Edits to a nanobody designed against a Mut7-C RNase domain protein

The target was the Mut7-C RNase domain-containing protein of Sulfurimonas sp., possibly a single domain of it: MKFIADCHLGKIAKYLRIFGFDTLYFQSIDDDDIIEIAHKEQRFLLTSDKILYERMKHHNALYLAHAGFEEQLREIFHHYKLFDKSKPLSRCIKCNGELEKIEKHEAIEELKAKTKKYFDTFARCRECGKVYWHGDHYKNMLKFTSEFIAYNKKETKF

The starting nanobody, numbered sequentially rather than by an antibody scheme, was: QVQLQESGGGLVQAGGSLRLSCAASGNLLDFDDVGWYRQAPGKEREFVASIDAGIFIDYADSVKGRFTISRDNAKNTVYLQMNSLKPEDTAVYYCAVELLRSRPGSGGPDYWGQGTQVTVSS

The predicted pose of the binder on its target:
């Protein structure tokens, strides 16, 4: 299941990546180009722009009318049935690349000095090289993802 | 483009406090990661703290309990409250931003400030 988010949905795109979903986001992109990428790569378009949504004619698109981030995320999860498809922290949050597990000695540039001393689990993005480790940021994201799934999987919206 | 300006550095005695500010201009969004880094003379730059929308906060173990990062999105400003300062905290402190993107780019911060000197004397 692959997504592309319009420029107004950057926070949604970030959090879909936190849950492990392949989600493209561009700060600036023409509507024609976003539609072309969505079709060529078989991605579901997420948009709050009704004109852009209508150009997709419901073909692999979801219109998000709600303004609230959590309501939008909940709607996406219910619509695409994502609650049991999540792979938290398996995808690069920054650039959408795939993560690979790496050894401590390979995590050279971002983990020098004291960070290197206190952490033992590392991953690196295959595309942009960003290194991730199991610090407080990681633990907070795991907590958020598990709580979101637990609370919202039980709730049925009318 | 994002431009970053640090302020609030200076000379302080051990045990004292300082509050650093990082004022951002340009297209900084509330979901972009803002972090503080520091570099002492002759040492490698090290991570200090980071904040994302005020929800996901991380600290280096060496500063936990002493430093607090916070963010005022209305002012596009990130703060680092530094308490119980030690001579080992002496460094140039840099503010940095990581932008959300797709596809190729560096894995490190995209924009850096000029830095502000913090000197902690005995």
């Amino acid at each position: 299941m692959k997504f592309i988010a319009d420029c107004h949905l950057g926070k949604i795109a970030k959090y879909l990546r936190i849950f492990g979903f392949d989600t493209l986001y561009f700060q600036s992109i023409d509507d024609d180009d976003i539609i072309e990428i969505a079709h060529k790569e078989q991605r579901f378009l997420l948009t709050s722009d009704k004109i852009l949504y209508e150009r997709m004619k419901h073909h692999n698109a979801l219109y998000l009318a709600h303004a609230g981030f959590e309501e939008q995320l909940r709607e996406i999860f219910h619509h695409y049935k994502l609650f049991d498809k999540s792979k938290p922290l398996s995808r690069c949050i920054k650039c959408n690349g795939e993560l690979e597990k790496i050894e401590k000695h390979e995590a050279i540039e971002e983990l020098k000095a004291k960070t290197k001393k206190y952490f033992d689990t590392f991953a690196r993005c295959r595309e942009c090289g960003k290194v991730y480790w199991h610090g407080d940021h990681y633990k907070n994201m795991l907590k958020f993802t598990s709580e979101f799934i637990a609370y919202n999987k039980k709730e049925t919206k009318f | 483009q994002v431009q970053l300006q640090e302020s609030g550095g200076g000379l302080v005695q051990a045990g004292g406090s300082l509050r650093l500010s990082c004022a951002a201009s340009g297209n900084l969004l509330d979901f972009d990661d803002v972090g503080w880094y520091r570099q002492a003379p002759g040492k490698e730059r090290e991570f200090v703290a980071s904040i994302d929308a005020g929800i996901f906060i991380d600290y280096a173990d060496s500063v936990k309990g002493r430093f607090t990062i916070s963010r005022d999105n209305a002012k596009n400003t990130v703060y680092l409250q530094m308490n119980s300062l030690k001579p080992e905290d002496t460094a140039v402190y840099y503010c940095a931003v990581e932008l959300l993107r797709s596809r190729p780019g560096s894995g490190g911060p995209d924009y850096w400030g000029q830095g502000t000197q913090v000197t902690v004397s005995s």

All structures and binding outcomes here were computed, not measured.

The F56A variant was judged likely to bind less avidly than the starting design, the first incumbent. In the binder's CDR2, Phe56 had rested against the target's Tyr15, His137, Asn140 and Met141. Alanine left only a methyl group to cover this partly aromatic, partly nonpolar patch. The variant could not be placed reliably, suggesting that the ring helped anchor the complex.

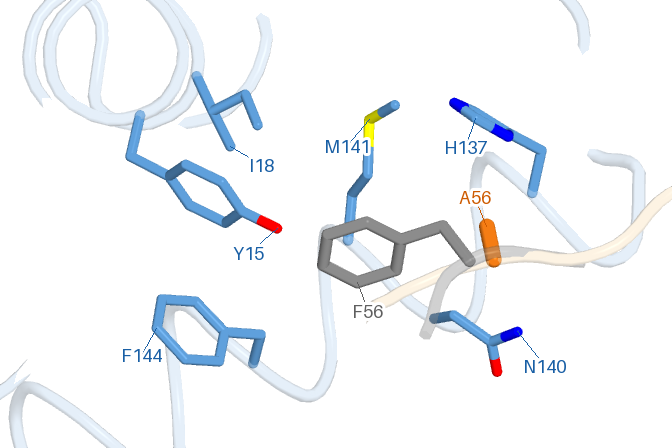
F56A beside the target's Tyr15, His137, Asn140 and Met141, with the old side chain gray, the new one orange and target residues blue. The close-ups each come from a single predicted structure, whose polar contacts are dashed; some don't hold up in repeat predictions, and the text doesn't count them.

For E98G with S102D, both in CDR3, the predicted change in binding was a large decrease. The binder's Glu98 had formed a salt bridge with the target's Lys130, while its Ser102 had hydrogen-bonded to the target's Arg17 and Tyr25 backbone and lain against Leu24 and Phe26. Glycine removed an ion pair, and aspartate put a charge in a close-fitting site. No dependable complex emerged, and neither edit could be blamed individually.

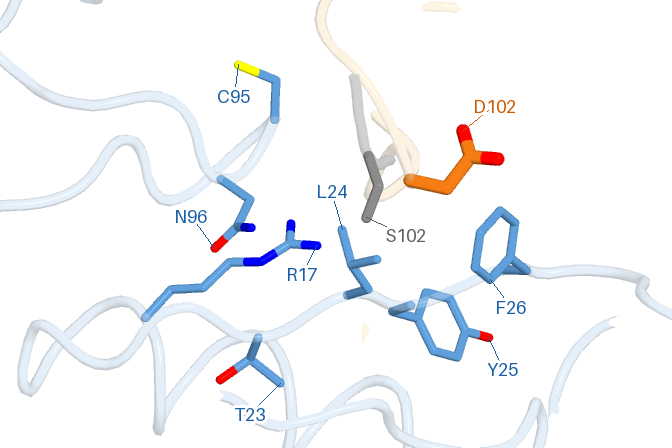
S102D among the target's Arg17, Leu24, Tyr25 and Phe26.

In this binder, S102G alone was predicted to reduce binding sharply. Glycine lacked the hydroxyl that had suited the target's Arg17 and Tyr25 backbone, and the binding geometry became uncertain. Lost hydrogen bonding, perhaps with a looser loop, was the likely cause.

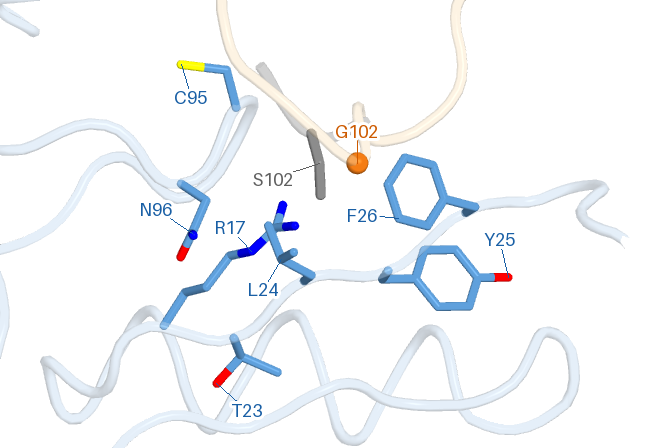
S102G with the target's Arg17, Leu24, Tyr25 and Phe26.

In silico, L100F with G108S lowered affinity greatly. In the binder's CDR3, Leu100 had nestled against the target's Gly10, Lys14 and Tyr25, and the Gly108 backbone had hydrogen-bonded to the target's Lys94. A rigid ring might have crowded the leucine's site, or serine might have restricted a turn that glycine allowed. With no trustworthy model of the complex, both possibilities stayed open.

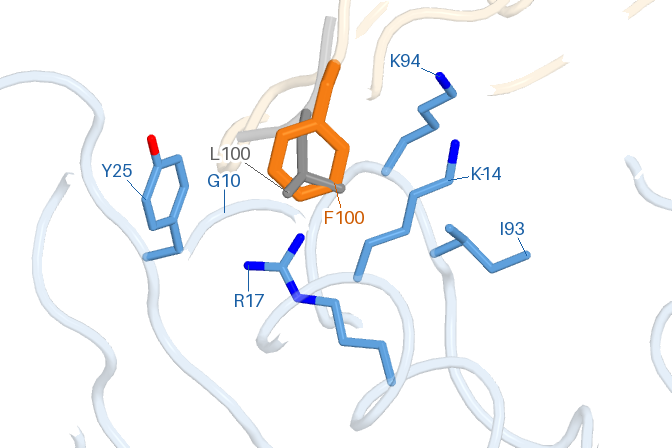
L100F near the target's Gly10, Lys14 and Tyr25.

On the next prediction, E98R would make binding much weaker. The edit reversed the charge that had paired with the target's Lys130, and no settled arrangement was found. A long, positive side chain was probably unwelcome near that lysine and the neighboring Lys94.

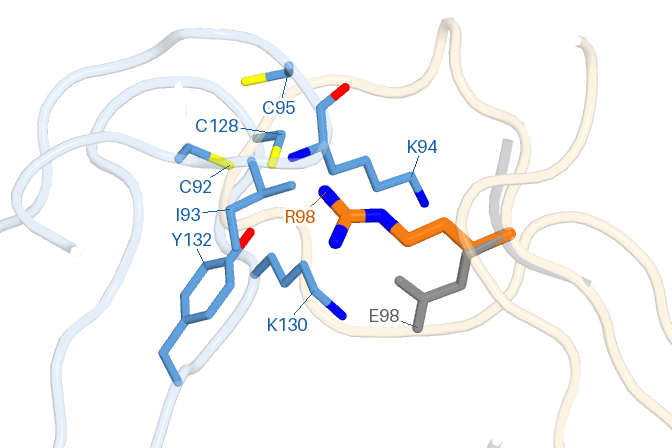
E98R laid onto the earlier design's pose, near the target's Lys94 and Lys130.

The variant carrying L100F and G105P was expected to bind far less avidly than the incumbent. The binder's Gly105 had only grazed the target's Cys128, but proline could have bent CDR3, and the complex was left poorly defined. Two setbacks involving phenylalanine at binder position 100 cast suspicion on it, although it was never tried alone.

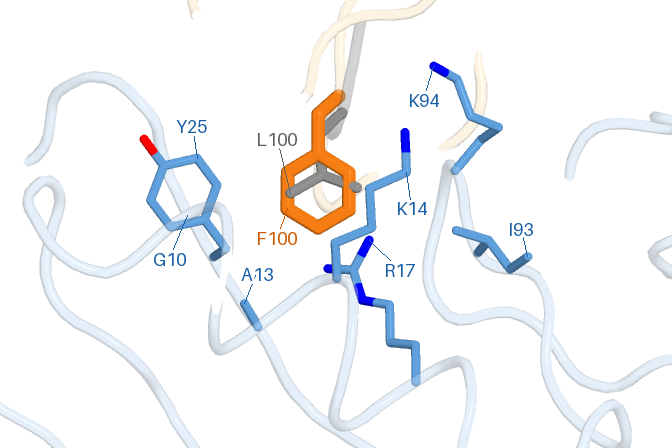
L100F amid the target's Gly10, Ala13, Lys14, Arg17 and Tyr25.

The computed effect of L100G on binding was a steep decrease. Glycine offered nothing to fill the space by the target's Gly10, Lys14 and Tyr25, and the binder found no convincing placement. Leucine's nonpolar bulk appeared to matter here, where a tyrosine ring and the hydrocarbon stem of a lysine offered matching surfaces.

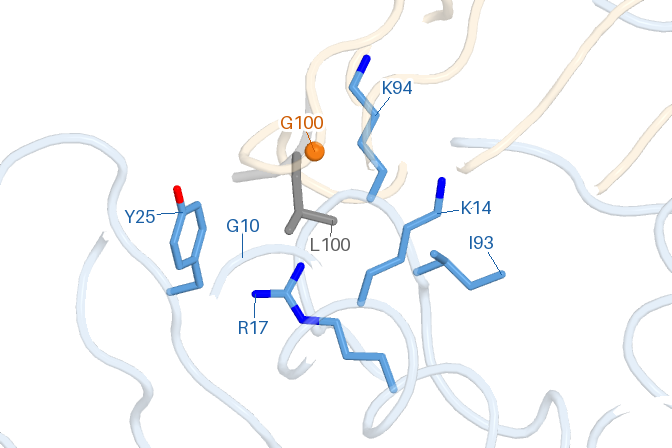
L100G laid onto the earlier design's pose, beside the target's Gly10, Lys14 and Tyr25.

In this nanobody, S102R was predicted to reduce binding. It replaced a compact hydrogen-bonding group with a long cation beside the target's own Arg17, and the new contacts could not be established. Crowding and repulsion were plausible causes. Together with the glycine result, this suggested a site that needed a side chain, but a small, polar one.

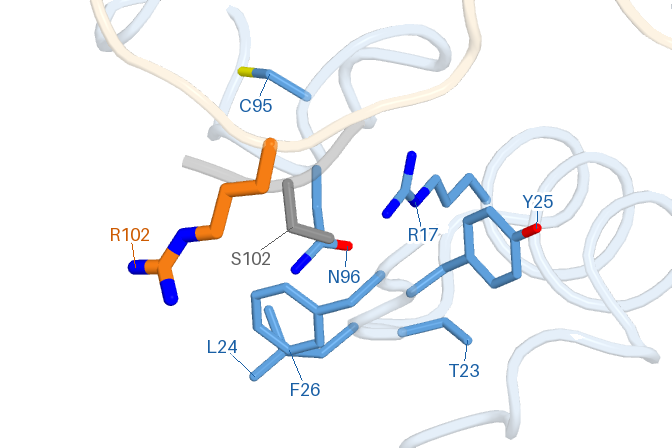
S102R beside the target's Arg17, Leu24, Tyr25 and Phe26.

In silico, I55V with S102R lowered affinity severely. The binder's Ile55, in CDR2, had merely brushed the target's Tyr15. The drop exceeded that for S102R alone, so valine may have added a cost, but neither variant gave a reliable structure, and so faint a contact did not explain the difference.

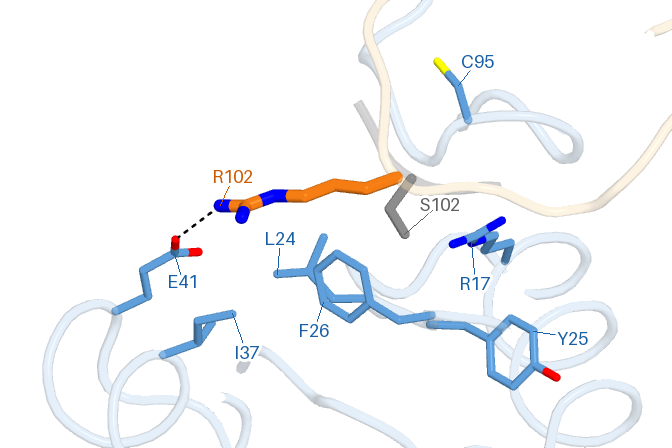
S102R with the target's Arg17, Leu24, Tyr25 and Phe26.

By prediction, F31G would make binding stronger, and this variant became the incumbent. In the binder's CDR1, Phe31 had leaned on the target's Gly10 and Lys11 and made a backbone hydrogen bond to Lys14; glycine hardly met these residues. However, the binder's adjacent Asp30 now lay against Lys11 and hydrogen-bonded to the backbone of Gly10 and Lys11. Removing the ring seemed to let the loop settle into a better polar fit.

Elsewhere, the binder's Arg101 moved away from the target's Cys95 and from the like charge of Lys94. The salt bridge between the binder's Glu98 and the target's Lys130 also disappeared, so its loss alone probably had not caused the E98R result.

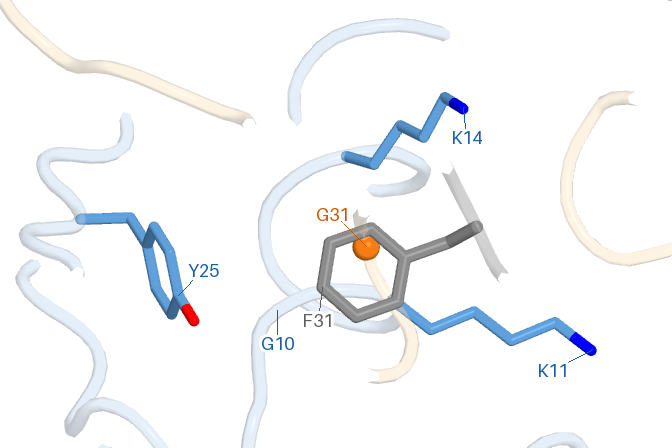
F31G near the target's Gly10, Lys11 and Lys14.

The variant with L100D and R101L was likely, by computation, to bind much less avidly than the new incumbent. The binder's Leu100 had by then also reached the target's Lys94 and made a backbone hydrogen bond to Gln27, while its Arg101 used its backbone to bond with the target's Arg17 and Lys94. The variant's position on the target was unresolved. Putting a carboxylate in the leucine's place seemed costly, though R101L might have contributed.

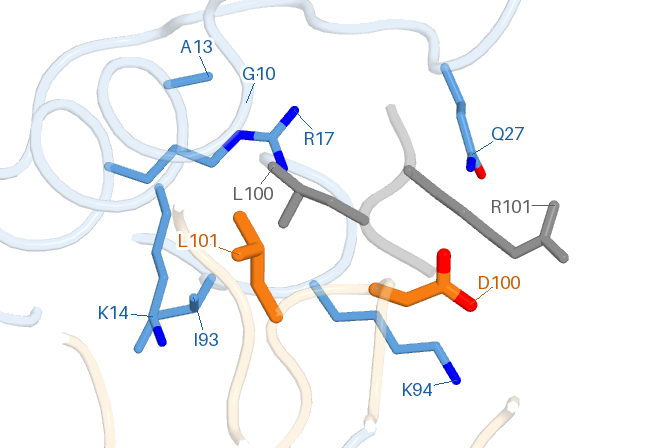
L100D and R101L with the target's Gly10, Lys14, Arg17, Gln27 and Lys94.

For D30A, I57E and R101G together, the predicted change in binding was a decrease. Alanine at binder position 30 gave up the hydrogen bonds to the target's Gly10 and Lys11 backbone. In CDR2, the binder's Glu57 skimmed the target's Asn140, much as isoleucine had skimmed His137, and its Gly101 kept the backbone bonds that arginine had made.

The binder regained the Glu98 bridge to the target's Lys130 and added contacts with Tyr15 and Phe144, but its Asp33 lost a bridge to the target's Lys94, and CDR3 lost packing against Gln27 and Cys128. Removal of Asp30 was a plausible cause, though it was not isolated.

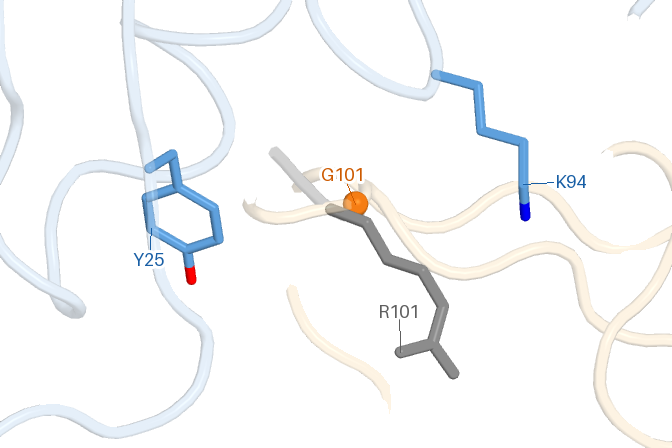
R101G near the target's Tyr25 and Lys94.

In this binder, L99Y was predicted to leave binding essentially unaltered, and it was not kept. Tyrosine lay against the target's Gln27 as leucine had, suggesting a tolerant CDR3 position. The binder's Ile55 gained contact with the target's Lys11, while its Leu100 lost the backbone bond to Gln27.

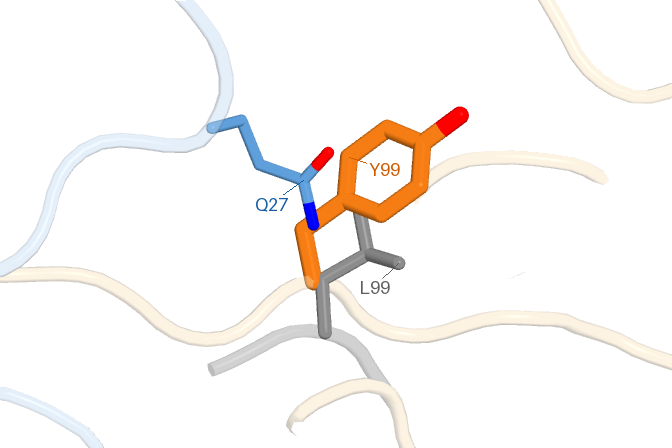
L99Y beside the target's Gln27.

In silico, the combination of D33N, Y59T and P104V lowered affinity substantially. The binder's Asp33, in CDR1, had paired with the target's Lys14 and Lys94; its Pro104, in CDR3, had rested on the target's Glu127 and Cys128; and its Tyr59, in CDR2, had no consistent partner. No credible complex resulted. Neutralizing the aspartate or relaxing the proline's constraint could each have hurt, and an indirect effect of Y59T could not be excluded.

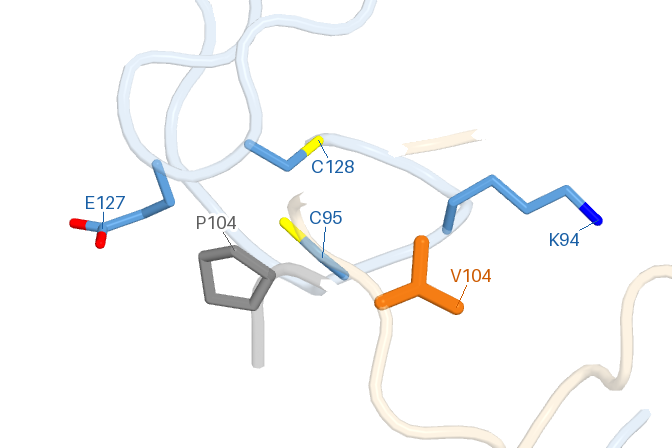
P104V laid onto the earlier design's pose, near the target's Glu127 and Cys128.

On this prediction, L99R with R101Q would make binding stronger, and both edits were carried forward. The binder's Arg99 kept the contact with the target's Gln27. Its Gln101 retained the backbone bonds to the target's Arg17 and Lys94 and also packed against Lys94 and Cys95. A neutral side chain may have suited this basic neighborhood better, although the credit could not be divided.

In CDR2, the binder's Asp52 gained packing on the target's Lys14 and a hydrogen bond to Tyr15, and its Phe56 reached the target's Phe144. Meanwhile, binder residues Asp32, Asp33 and Leu100 lost their links to the target's Gln27, Lys94 and Gly10, respectively.

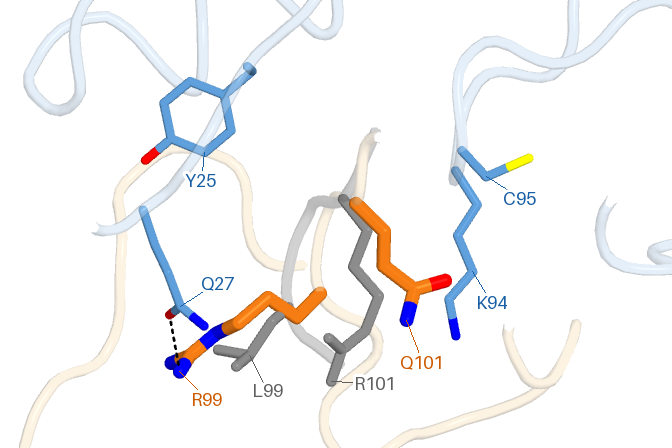
R101Q and L99R with the target's Tyr25, Gln27, Lys94 and Cys95.

The variant combining L29S, A53Q and Q101E was expected to bind more avidly than the incumbent, and replaced it. In CDR1, the binder's Ser29 exchanged leucine's packing on the target's Gln27 for a hydrogen bond to Tyr25. In CDR2, its Gln53 kept alanine's backbone bond to the target's Lys11.

The binder's Glu101 retained the backbone bond to the target's Lys94, but traded the Arg17 bond and the packing on Lys94 and Cys95 for contact with Phe26 and a hydrogen bond to the Gln27 backbone. The binder's Asp32 and Leu100 also recovered their hydrogen bonds to Gln27, and Leu100 again met the target's Gly10. A fuller polar network along this target loop may have explained the gain, but no edit was tested separately.

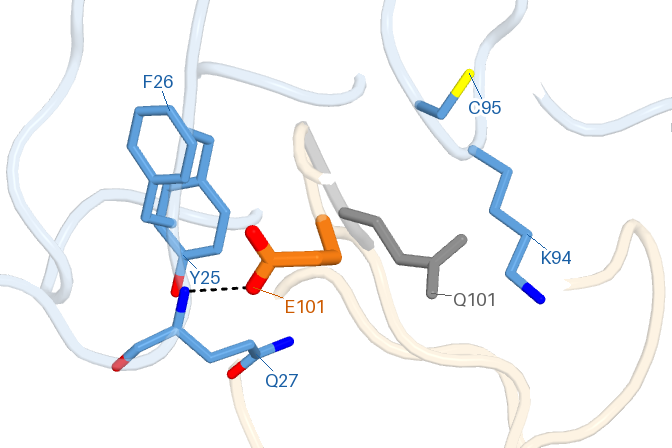
Q101E beside the target's Tyr25, Phe26, Gln27 and Lys94.

The modelled effect of F56Y on binding was a decrease, and the edit was dropped. Tyrosine still lay against the target's Tyr15, Asn140, Met141 and Phe144, but lost phenylalanine's contacts with Ile18 and His137. The binder's Gln53 and Ile55 lost backbone bonds to the target's Lys11 and Tyr15, respectively, though Ile55 gained packing on Tyr15. The added hydroxyl apparently fitted poorly and shifted CDR2.

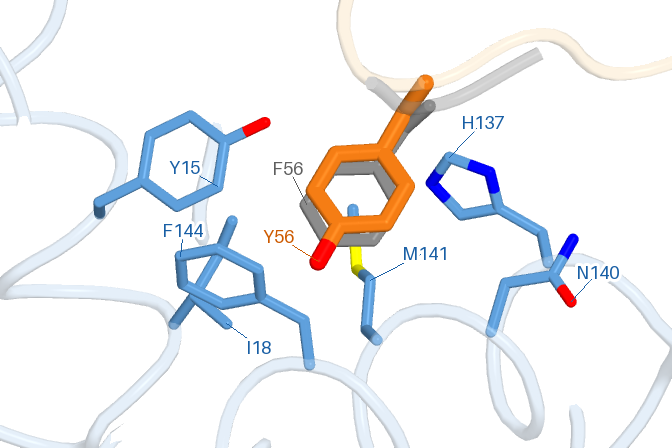
F56Y among the target's Tyr15, Ile18, His137, Asn140, Met141 and Phe144.

The best design overall carried L29S, F31G, A53Q, L99R and R101E. It had a confidently modelled interface and was predicted to bind far better than the start. Its sequence was: QVQLQESGGGLVQAGGSLRLSCAASGNLSDGDDVGWYRQAPGKEREFVASIDQGIFIDYADSVKGRFTISRDNAKNTVYLQMNSLKPEDTAVYYCAVERLESRPGSGGPDYWGQGTQVTVSS

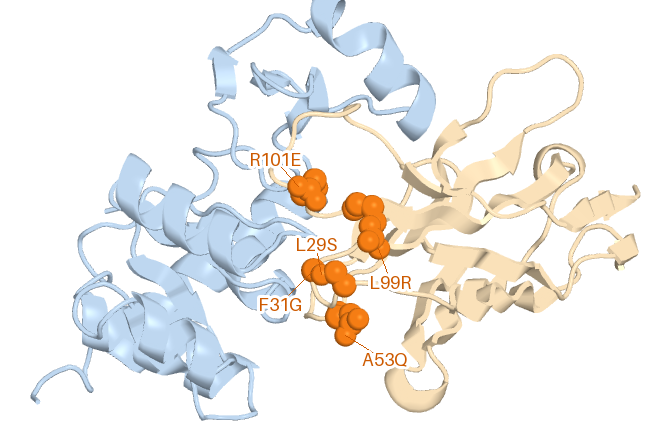
The final complex, with the target pale blue, the binder pale orange and side chains that differ from the start as orange spheres.

The predictions favored a binder anchored by three side chains. Phe56 covered the target's patch around Tyr15, Ile18, Met141 and Phe144, where neither alanine nor tyrosine did as well. Leu100 supplied nonpolar bulk of moderate size between the target's Gly10, Lys14 and Tyr25. Ser102 placed a small hydroxyl by the target's Arg17 and Tyr25 backbone. Every variant that replaced one of these was predicted to bind worse.

Around the anchors, the predictions favored acidic groups facing the target's lysines: the binder's Asp33 and Asp52 at Lys14, Asp58 at Lys114, Glu98 at Lys130 and Asp110 at Lys94, though most were not tested singly. Glycine at binder position 31 appeared to let Asp30 reach the target's backbone, and the CDR3 backbone bonded to the target's Lys94 and Cys128. Binder position 99 tolerated varied side chains, while glutamine and then glutamate at 101 accompanied predicted gains. The choices to avoid in the binder were arginine at 98 or 102, glycine at 100 or 102, and, on less direct evidence, a ring or a charge at 100.